A phenylalanine on a loop between two strands is the landmark of this site on the TfoX N-terminal domain-containing protein from Moraxella. Methionines, arginines and further aromatic residues line the neighboring strands and loops. The binder is a 79-residue miniprotein.

Target sequence: MNELAEYLIDVLSPLGRLSARRMFGETCLFVNGQMFAIISADDDIFVKTHHLTDGDIPFTYQRQGKTVAMRYIKIDNSLLDDADMLISVIRQKLHNEKS

Starting binder: MVLGIKRLGDIIIIYAKINGTYYRFEVFISAYKDEDSEAYVAYKLVNGEWVKVSREELRKVLSKRERRYLLGEVARVLQ

All structures and binding effects described here are model predictions, and none is an experimental finding.

At the start, the landmark, target Phe24, is enclosed by binder Ile14, Phe25, Val27, Tyr40, Arg67 and Leu70. A binder loop runs alongside target Arg21 and Arg22, while the binder's second helix reaches across to target Phe59, Tyr61 and Arg63. Replacements are always in the binder, and each mutant is made from and compared with the incumbent, the best design so far.

## Mutant 1: positions 36, 71 and 73

With Asp36Glu, Leu71Tyr and Glu73Arg, the modelled interface deteriorates sharply, and no reliable pose emerges. In the incumbent, loop residue Asp36 hydrogen-bonds to the backbone of target Met1. On the second helix, Leu71 rests on target Met23 and Glu26, and Glu73 engages target Tyr61 and Arg63. Crowding by the tyrosine and repulsion between arginines are both plausible causes.

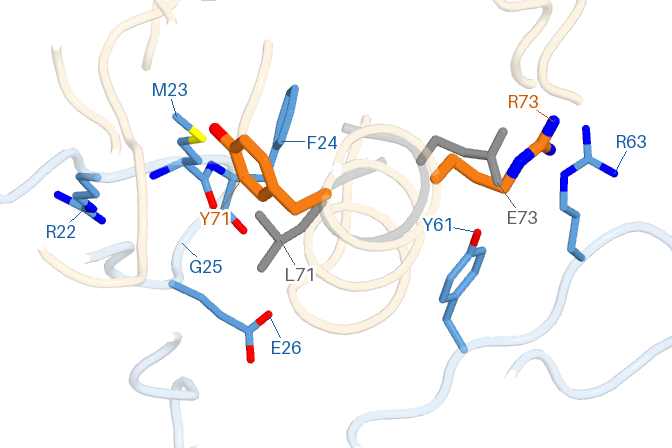
Leu71Tyr and Glu73Arg laid onto the incumbent's pose near target Met23, Glu26, Tyr61 and Arg63, with old side chains gray, new ones orange and target residues blue. In every panel, a dashed line is a polar contact in that particular model; the text counts only contacts that most of the models share.

## Mutant 2: position 29

Ile29Leu leaves predicted affinity about level. The loop isoleucine lies against target Met23 and Phe30, whereas leucine keeps only Phe30. Either hydrophobic isomer seems to serve, and the incumbent stays.

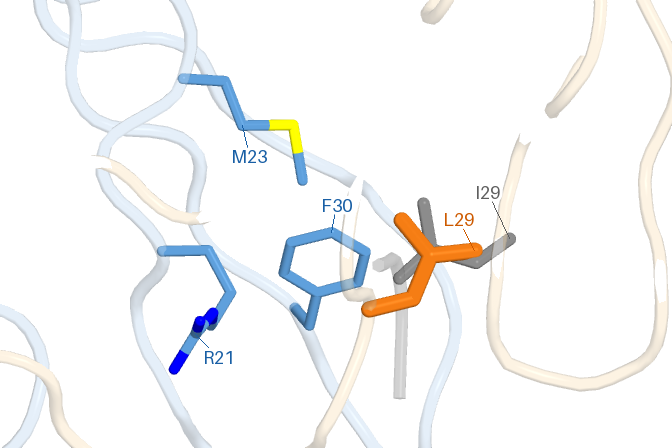
Ile29Leu beside target Arg21, Met23 and Phe30.

## Mutant 3: positions 33, 70 and 73

The combination of Lys33Gln, Leu70Phe and Glu73Phe is inferior by the score, and its placement is uncertain. It alters the loop lysine that leans on target Arg21, enlarges a leucine at target Phe24, and removes the carboxylate paired with target Arg63. Two new rings may be hard to accommodate, but no single replacement can be blamed.

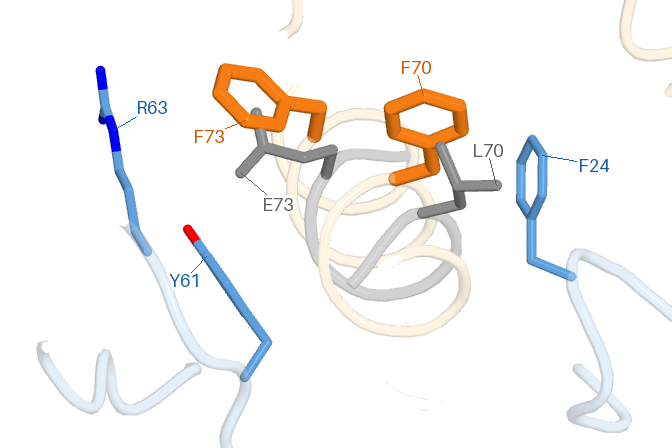
Glu73Phe and Leu70Phe with target Phe24, Tyr61 and Arg63.

## Mutant 4: positions 67 and 75

Predicted affinity falls with Arg67Tyr and Ala75Gly, both on the second helix. Tyrosine meets target Phe24 as arginine does, but glycine only grazes target Met70, against which alanine sits. Glycine lacks the methyl group and tends to loosen helices, which makes it the likelier, though unproven, cause.

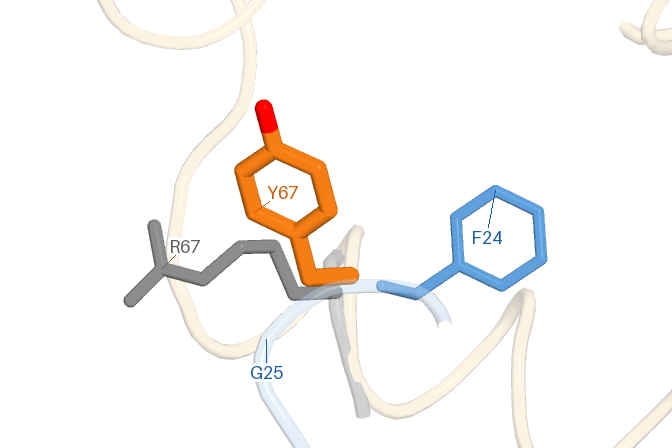
Arg67Tyr next to target Phe24 and Gly25.

## Mutant 5: positions 67, 68 and 70

Arg67Phe, Arg68Leu and Leu70Trp together are computed to be highly unfavorable, with no dependable pose. The incumbent's Arg67 and Leu70 flank target Phe24, while Arg68 lies along target Phe59 and Tyr61 and hydrogen-bonds to the Thr60 backbone. Adding two large rings around an already enclosed phenylalanine may overfill the space.

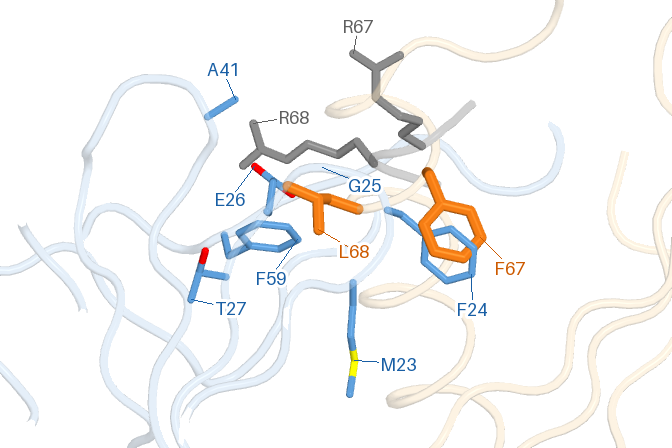
Arg68Leu and Arg67Phe laid onto the incumbent's pose near target Phe24, Glu26 and Phe59.

## Mutant 6: position 71

Leu71Phe alone makes predicted affinity fall steeply. Leucine fits against target Met23 and Glu26, but with phenylalanine the binder cannot be placed with confidence. Both side chains are hydrophobic, so size and shape are the probable trouble. The tyrosine at this position could likewise have been enough to undo mutant 1.

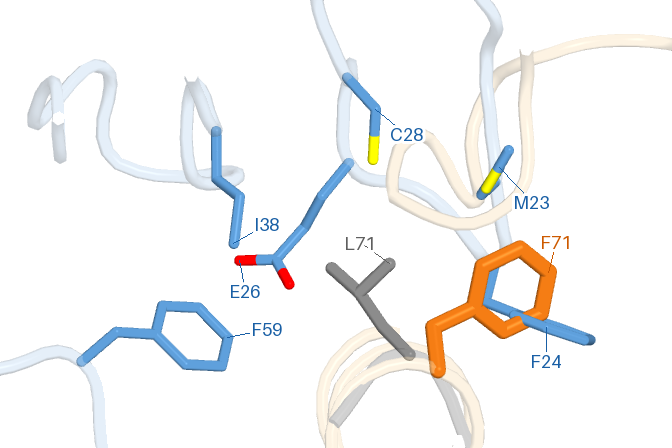
Leu71Phe laid onto the incumbent's pose among target Met23, Phe24, Glu26, Cys28, Ile38 and Phe59.

## Mutant 7: positions 30, 70 and 71

Under Ser30Gln, Leu70Ile and Leu71His, the modelled interface deteriorates severely and the pose is again unresolved. Loop residue Ser30 only brushes target Arg21, whereas the leucines bear on target Phe24, Met23 and Glu26. The effects cannot be separated, but histidine fits the pattern of rings faring badly at position 71.

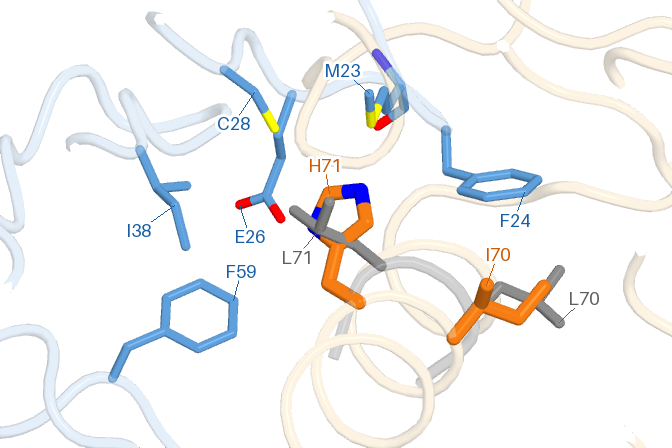
Leu71His and Leu70Ile laid onto the incumbent's pose near target Met23, Phe24 and Glu26.

## Mutant 8: position 28

Phe28Leu is computed to be roughly neutral and is not retained. On the binder's third strand, both side chains merely skim target Arg21 and Met23, so the ring apparently adds little to the interface.

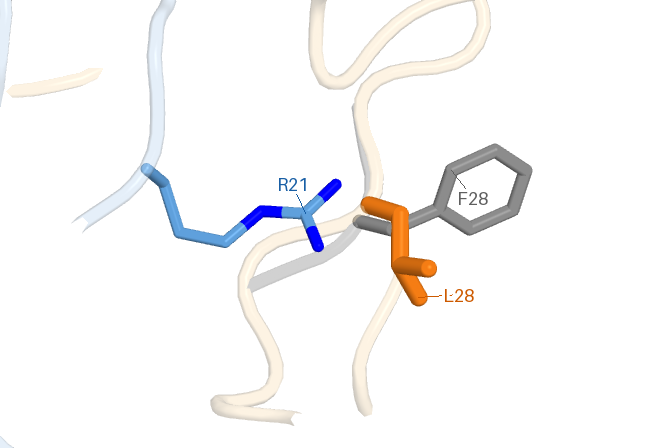
Phe28Leu beside target Arg21.

## Mutant 9: position 69

With Tyr69Glu the modelled interface improves, and this mutant becomes the incumbent. The helix tyrosine lies against target Tyr61 and Arg63; glutamate keeps Tyr61 and meets Gln62 instead of Arg63. Elsewhere, binder Ala75 loses its contact with target Met70. A smaller polar side chain may suit this polar stretch of strand, but no new salt bridge appears, and the contacts do not fully explain the gain.

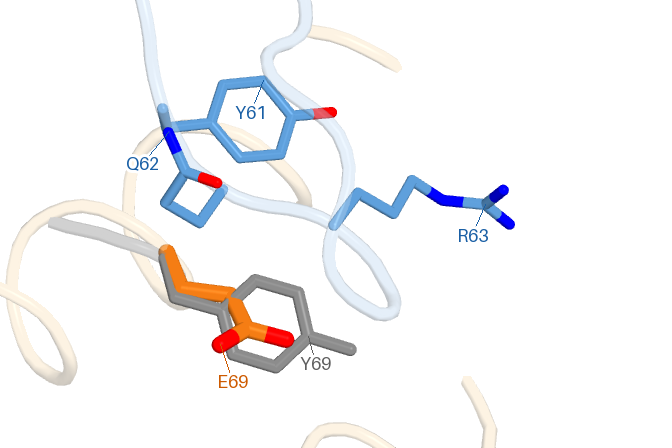
Tyr69Glu with target Tyr61, Gln62 and Arg63.

## Mutant 10: positions 28 and 59

Phe28Ile with Arg59Gly makes no clear difference by the score, so neither is kept. A backbone hydrogen bond from position 28 to target Arg21 fades to a light touch, and position 59, on the first helix, has no lasting target contact either way. Hydrogen bonds gained by binder Asp36 and Gln79 may offset a lost salt bridge between binder Lys64 and target Asp42.

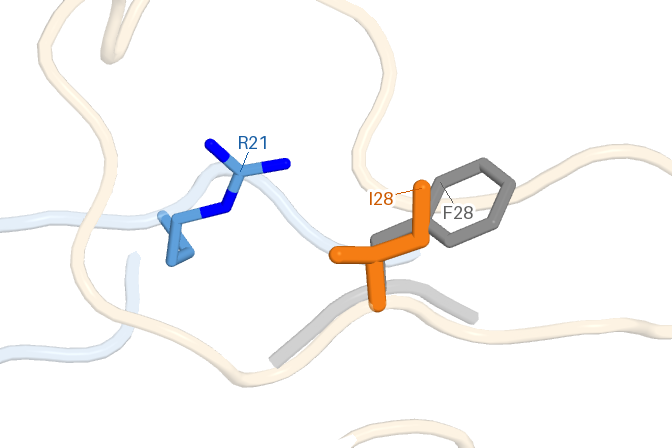
Phe28Ile beside target Arg21.

## Mutant 11: positions 29, 33 and 73

Predicted affinity holds steady with Ile29Tyr, Lys33Glu and Glu73Leu, and the incumbent stands. Tyrosine settles on target Phe30, while the new glutamate hardly reaches the target. Leu73 rests on target Arg63, giving up the salt bridge and the hydrogen bond to target Tyr61. Those polar links thus appear dispensable here, although gains such as binder Glu38 bonding to the target Gly25 backbone may compensate.

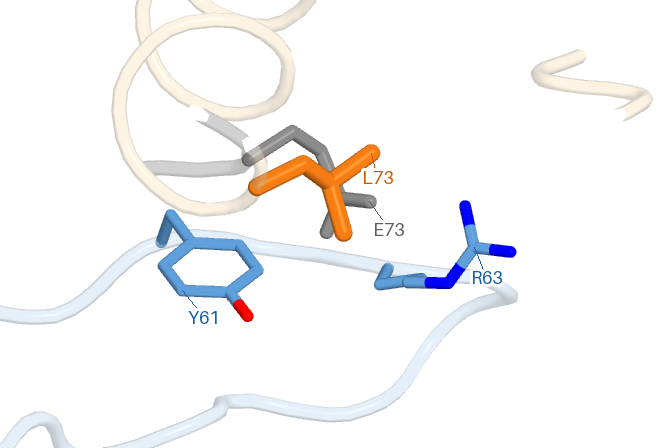
Glu73Leu with target Tyr61 and Arg63.

## Mutant 12: positions 31 and 69

Ala31Leu and Glu69Ser are together computed to be about neutral, and are set aside. Loop position 31 stays at the fringe. Serine trades glutamate's packing on target Tyr61 and Gln62 for a hydrogen bond to the Gln62 backbone. This suggests that position 69 needs no negative charge, and that shedding the tyrosine may be what helps.

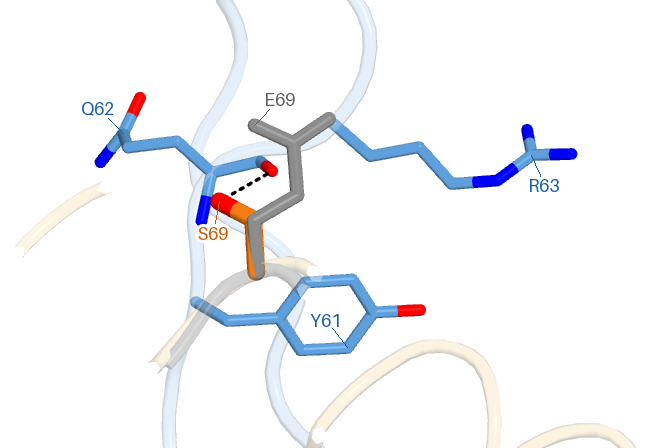
Glu69Ser with target Tyr61, Gln62 and Arg63.

## Mutant 13: positions 25, 38 and 73

The mutant carrying Phe25Leu, Glu38Leu and Glu73Arg is far inferior by the score. Strand residue Leu25 still meets target Phe24, but binder Ile14 and Val27 lose that ring, and binder Ala39 loses its backbone hydrogen bond to target Arg22. Loop position 38 only skims target Arg21 before and after. Arg73 puts a positive charge beside target Arg63 in place of a salt bridge. Repulsion and a loosened grip on Phe24 may both contribute.

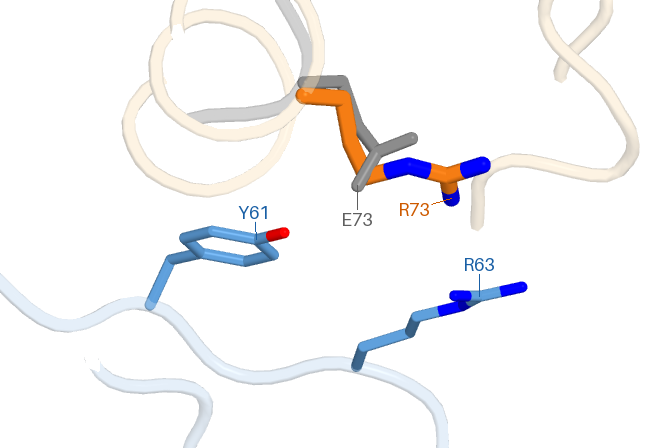
Glu73Arg with target Tyr61 and Arg63.

## Mutant 14: position 29

Ile29Leu, now in the Glu69 background, leaves the modelled interface about as good as before and is not adopted. Isoleucine lightly touches target Met23 and Phe30, and leucine just Phe30, as might be expected of a tolerant edge position.

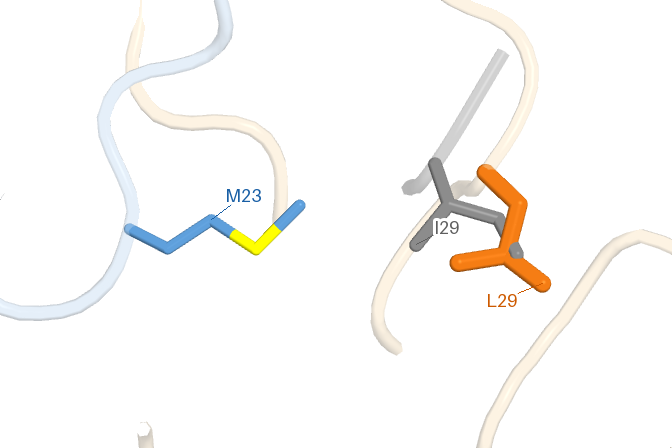
Ile29Leu near target Met23.

## Mutant 15: positions 34 and 75

With Asp34Gln and Ala75Gly, predicted affinity falls a long way and no trustworthy pose remains. Loop residue Asp34 has only a glancing contact with target Arg21, while Ala75 in this incumbent sits against target Met35. Glycine at position 75 has now accompanied two losses, which casts suspicion on it, though removing an acid near the target's arginines could also matter.

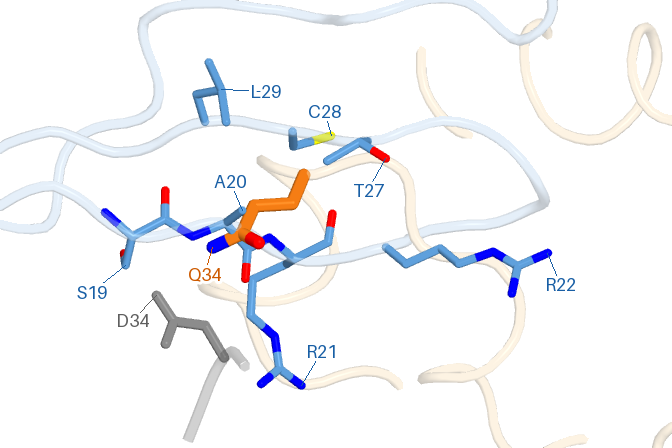
Asp34Gln laid onto the incumbent's pose near target Ala20, Arg21 and Arg22.

## Mutant 16: positions 75 and 78

Ala75Phe and Leu78Phe, toward the end of the second helix, are computed to be unfavorable. Phe75 extends beyond target Met35 to Cys28, Ile38 and Met70, and Phe78 keeps leucine's partners, target Phe30 and Met35. Binder Leu71 gains contact with target Phe24, but binder Ile14 loses it. The rings may shift the binder's seating, so that broader contact does not mean a better fit.

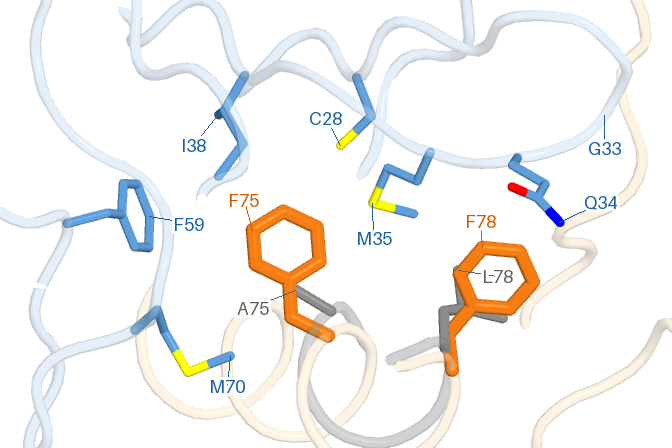
Ala75Phe and Leu78Phe with target Cys28, Met35, Ile38 and Met70.

## Mutant 17: positions 37 and 71

Predicted affinity rises with Ser37Gly and Leu71Val, and both pass into the new incumbent. Loop position 37 remains marginal, near target Arg22. Leu71 spreads over target Met23, Glu26, Cys28 and Phe59, whereas valine meets Phe24 and Glu26. Binder Ile29 now settles on target Phe30, and Tyr32 gains a backbone hydrogen bond with target Arg21. A compact residue at 71 may let the helix seat better, consistent with the losses seen with rings, but a more flexible loop could share the credit.

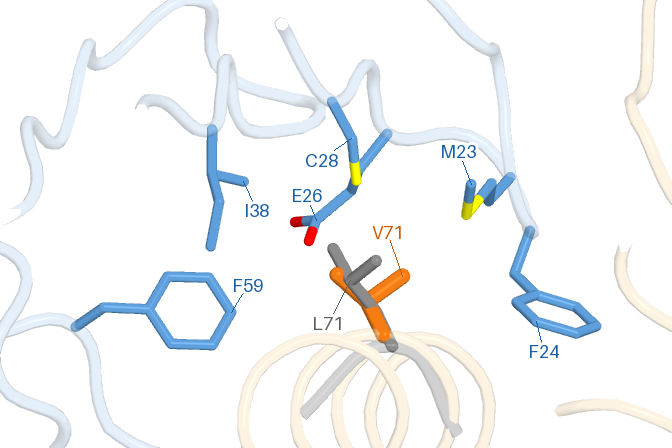
Leu71Val among target Met23, Phe24, Glu26, Cys28, Ile38 and Phe59.

## Mutant 18: position 38

Glu38Asp is on a par with the incumbent by the score and is not carried forward. Glutamate here lies along target Arg22, forms a salt bridge with it, and hydrogen-bonds to the backbone of target Phe24 and Gly25. The shorter aspartate keeps only the salt bridge, while binder Tyr40 and Val74 pick up target Met23. Either acid seems adequate.

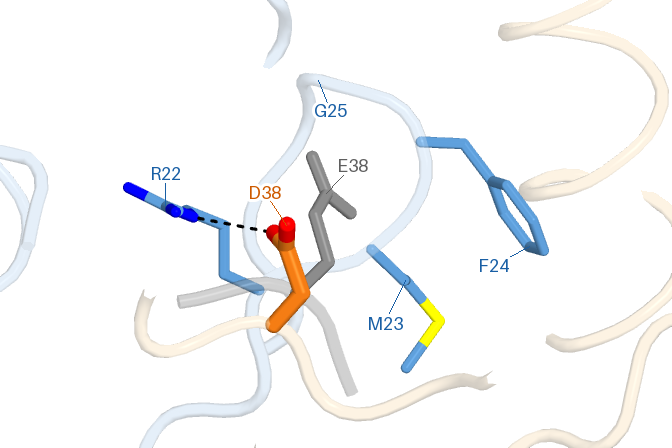
Glu38Asp with target Arg22, Met23, Phe24 and Gly25.

## Mutant 19: positions 26, 29 and 68

Glu26Asp, Ile29Leu and Arg68Ile are together computed to be favorable, and all are kept. Binder position 26, on the third strand, has no persistent target contact, and Leu29 touches target Phe30 more lightly than isoleucine does. Ile68 gives up arginine's salt bridge to target Glu26 and hydrogen bond to the Thr60 backbone, but stays against target Phe59 and Tyr61. Binder Glu38 and Val74 gain contact with target Met23.

A compact nonpolar residue plausibly suits the aromatic pair, though its effect is not isolated. On that reading, the loss in mutant 5, which carries leucine here, would owe more to its added rings.

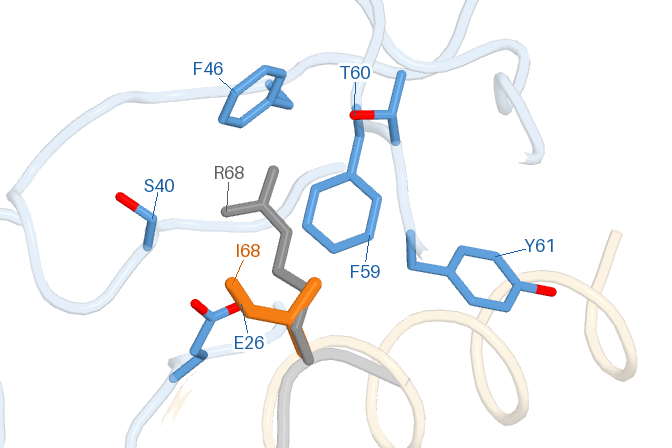
Arg68Ile with target Glu26, Phe59, Thr60 and Tyr61.

## What the target asks of a binder

Mutant 19 is the best design overall, far superior to the start by the score and with a confidently modelled interface. It carries Glu26Asp, Ile29Leu, Ser37Gly, Arg68Ile, Tyr69Glu and Leu71Val.

Final binder: MVLGIKRLGDIIIIYAKINGTYYRFDVFLSAYKDEDGEAYVAYKLVNGEWVKVSREELRKVLSKRERIELVGEVARVLQ

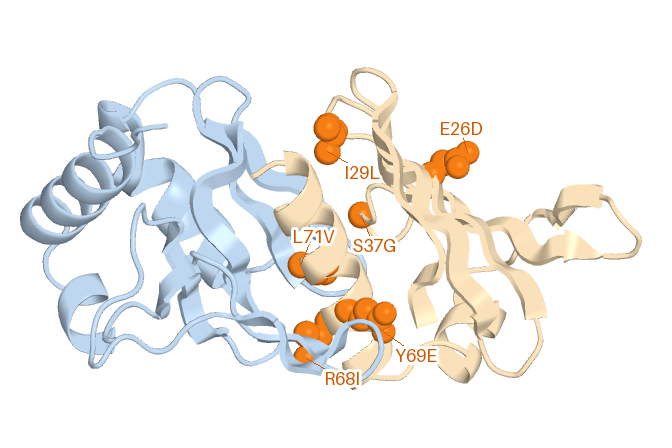
The final complex, with the target pale blue, the binder pale orange and side chains that differ from the start as orange spheres.

The predictions favor a close, largely hydrophobic enclosure for target Phe24, built from binder Ile14, Phe25, Val27, Tyr40, Arg67, Leu70 and Val71. Alongside it, binder positions 28, 30, 32 and 39 make backbone hydrogen bonds with target Arg21 and Arg22, and an acid at 38 pairs with Arg22. Side-chain identity matters little at 28 and 29 among those tried.

On the second helix, the favored residues are modest in size: isoleucine at 68 against target Phe59 and Tyr61, a polar residue smaller than tyrosine at 69, valine at 71, and Ala75 and Leu78 over target Met35. Glu73 complements target Tyr61 and Arg63, although leucine is tolerated in one combination.

The clearest thing to avoid is a ring at position 71. On evidence from combined replacements only, the predictions also disfavor arginine at 73, glycine at 75, and added aromatic bulk at 67, 70, 75 and 78.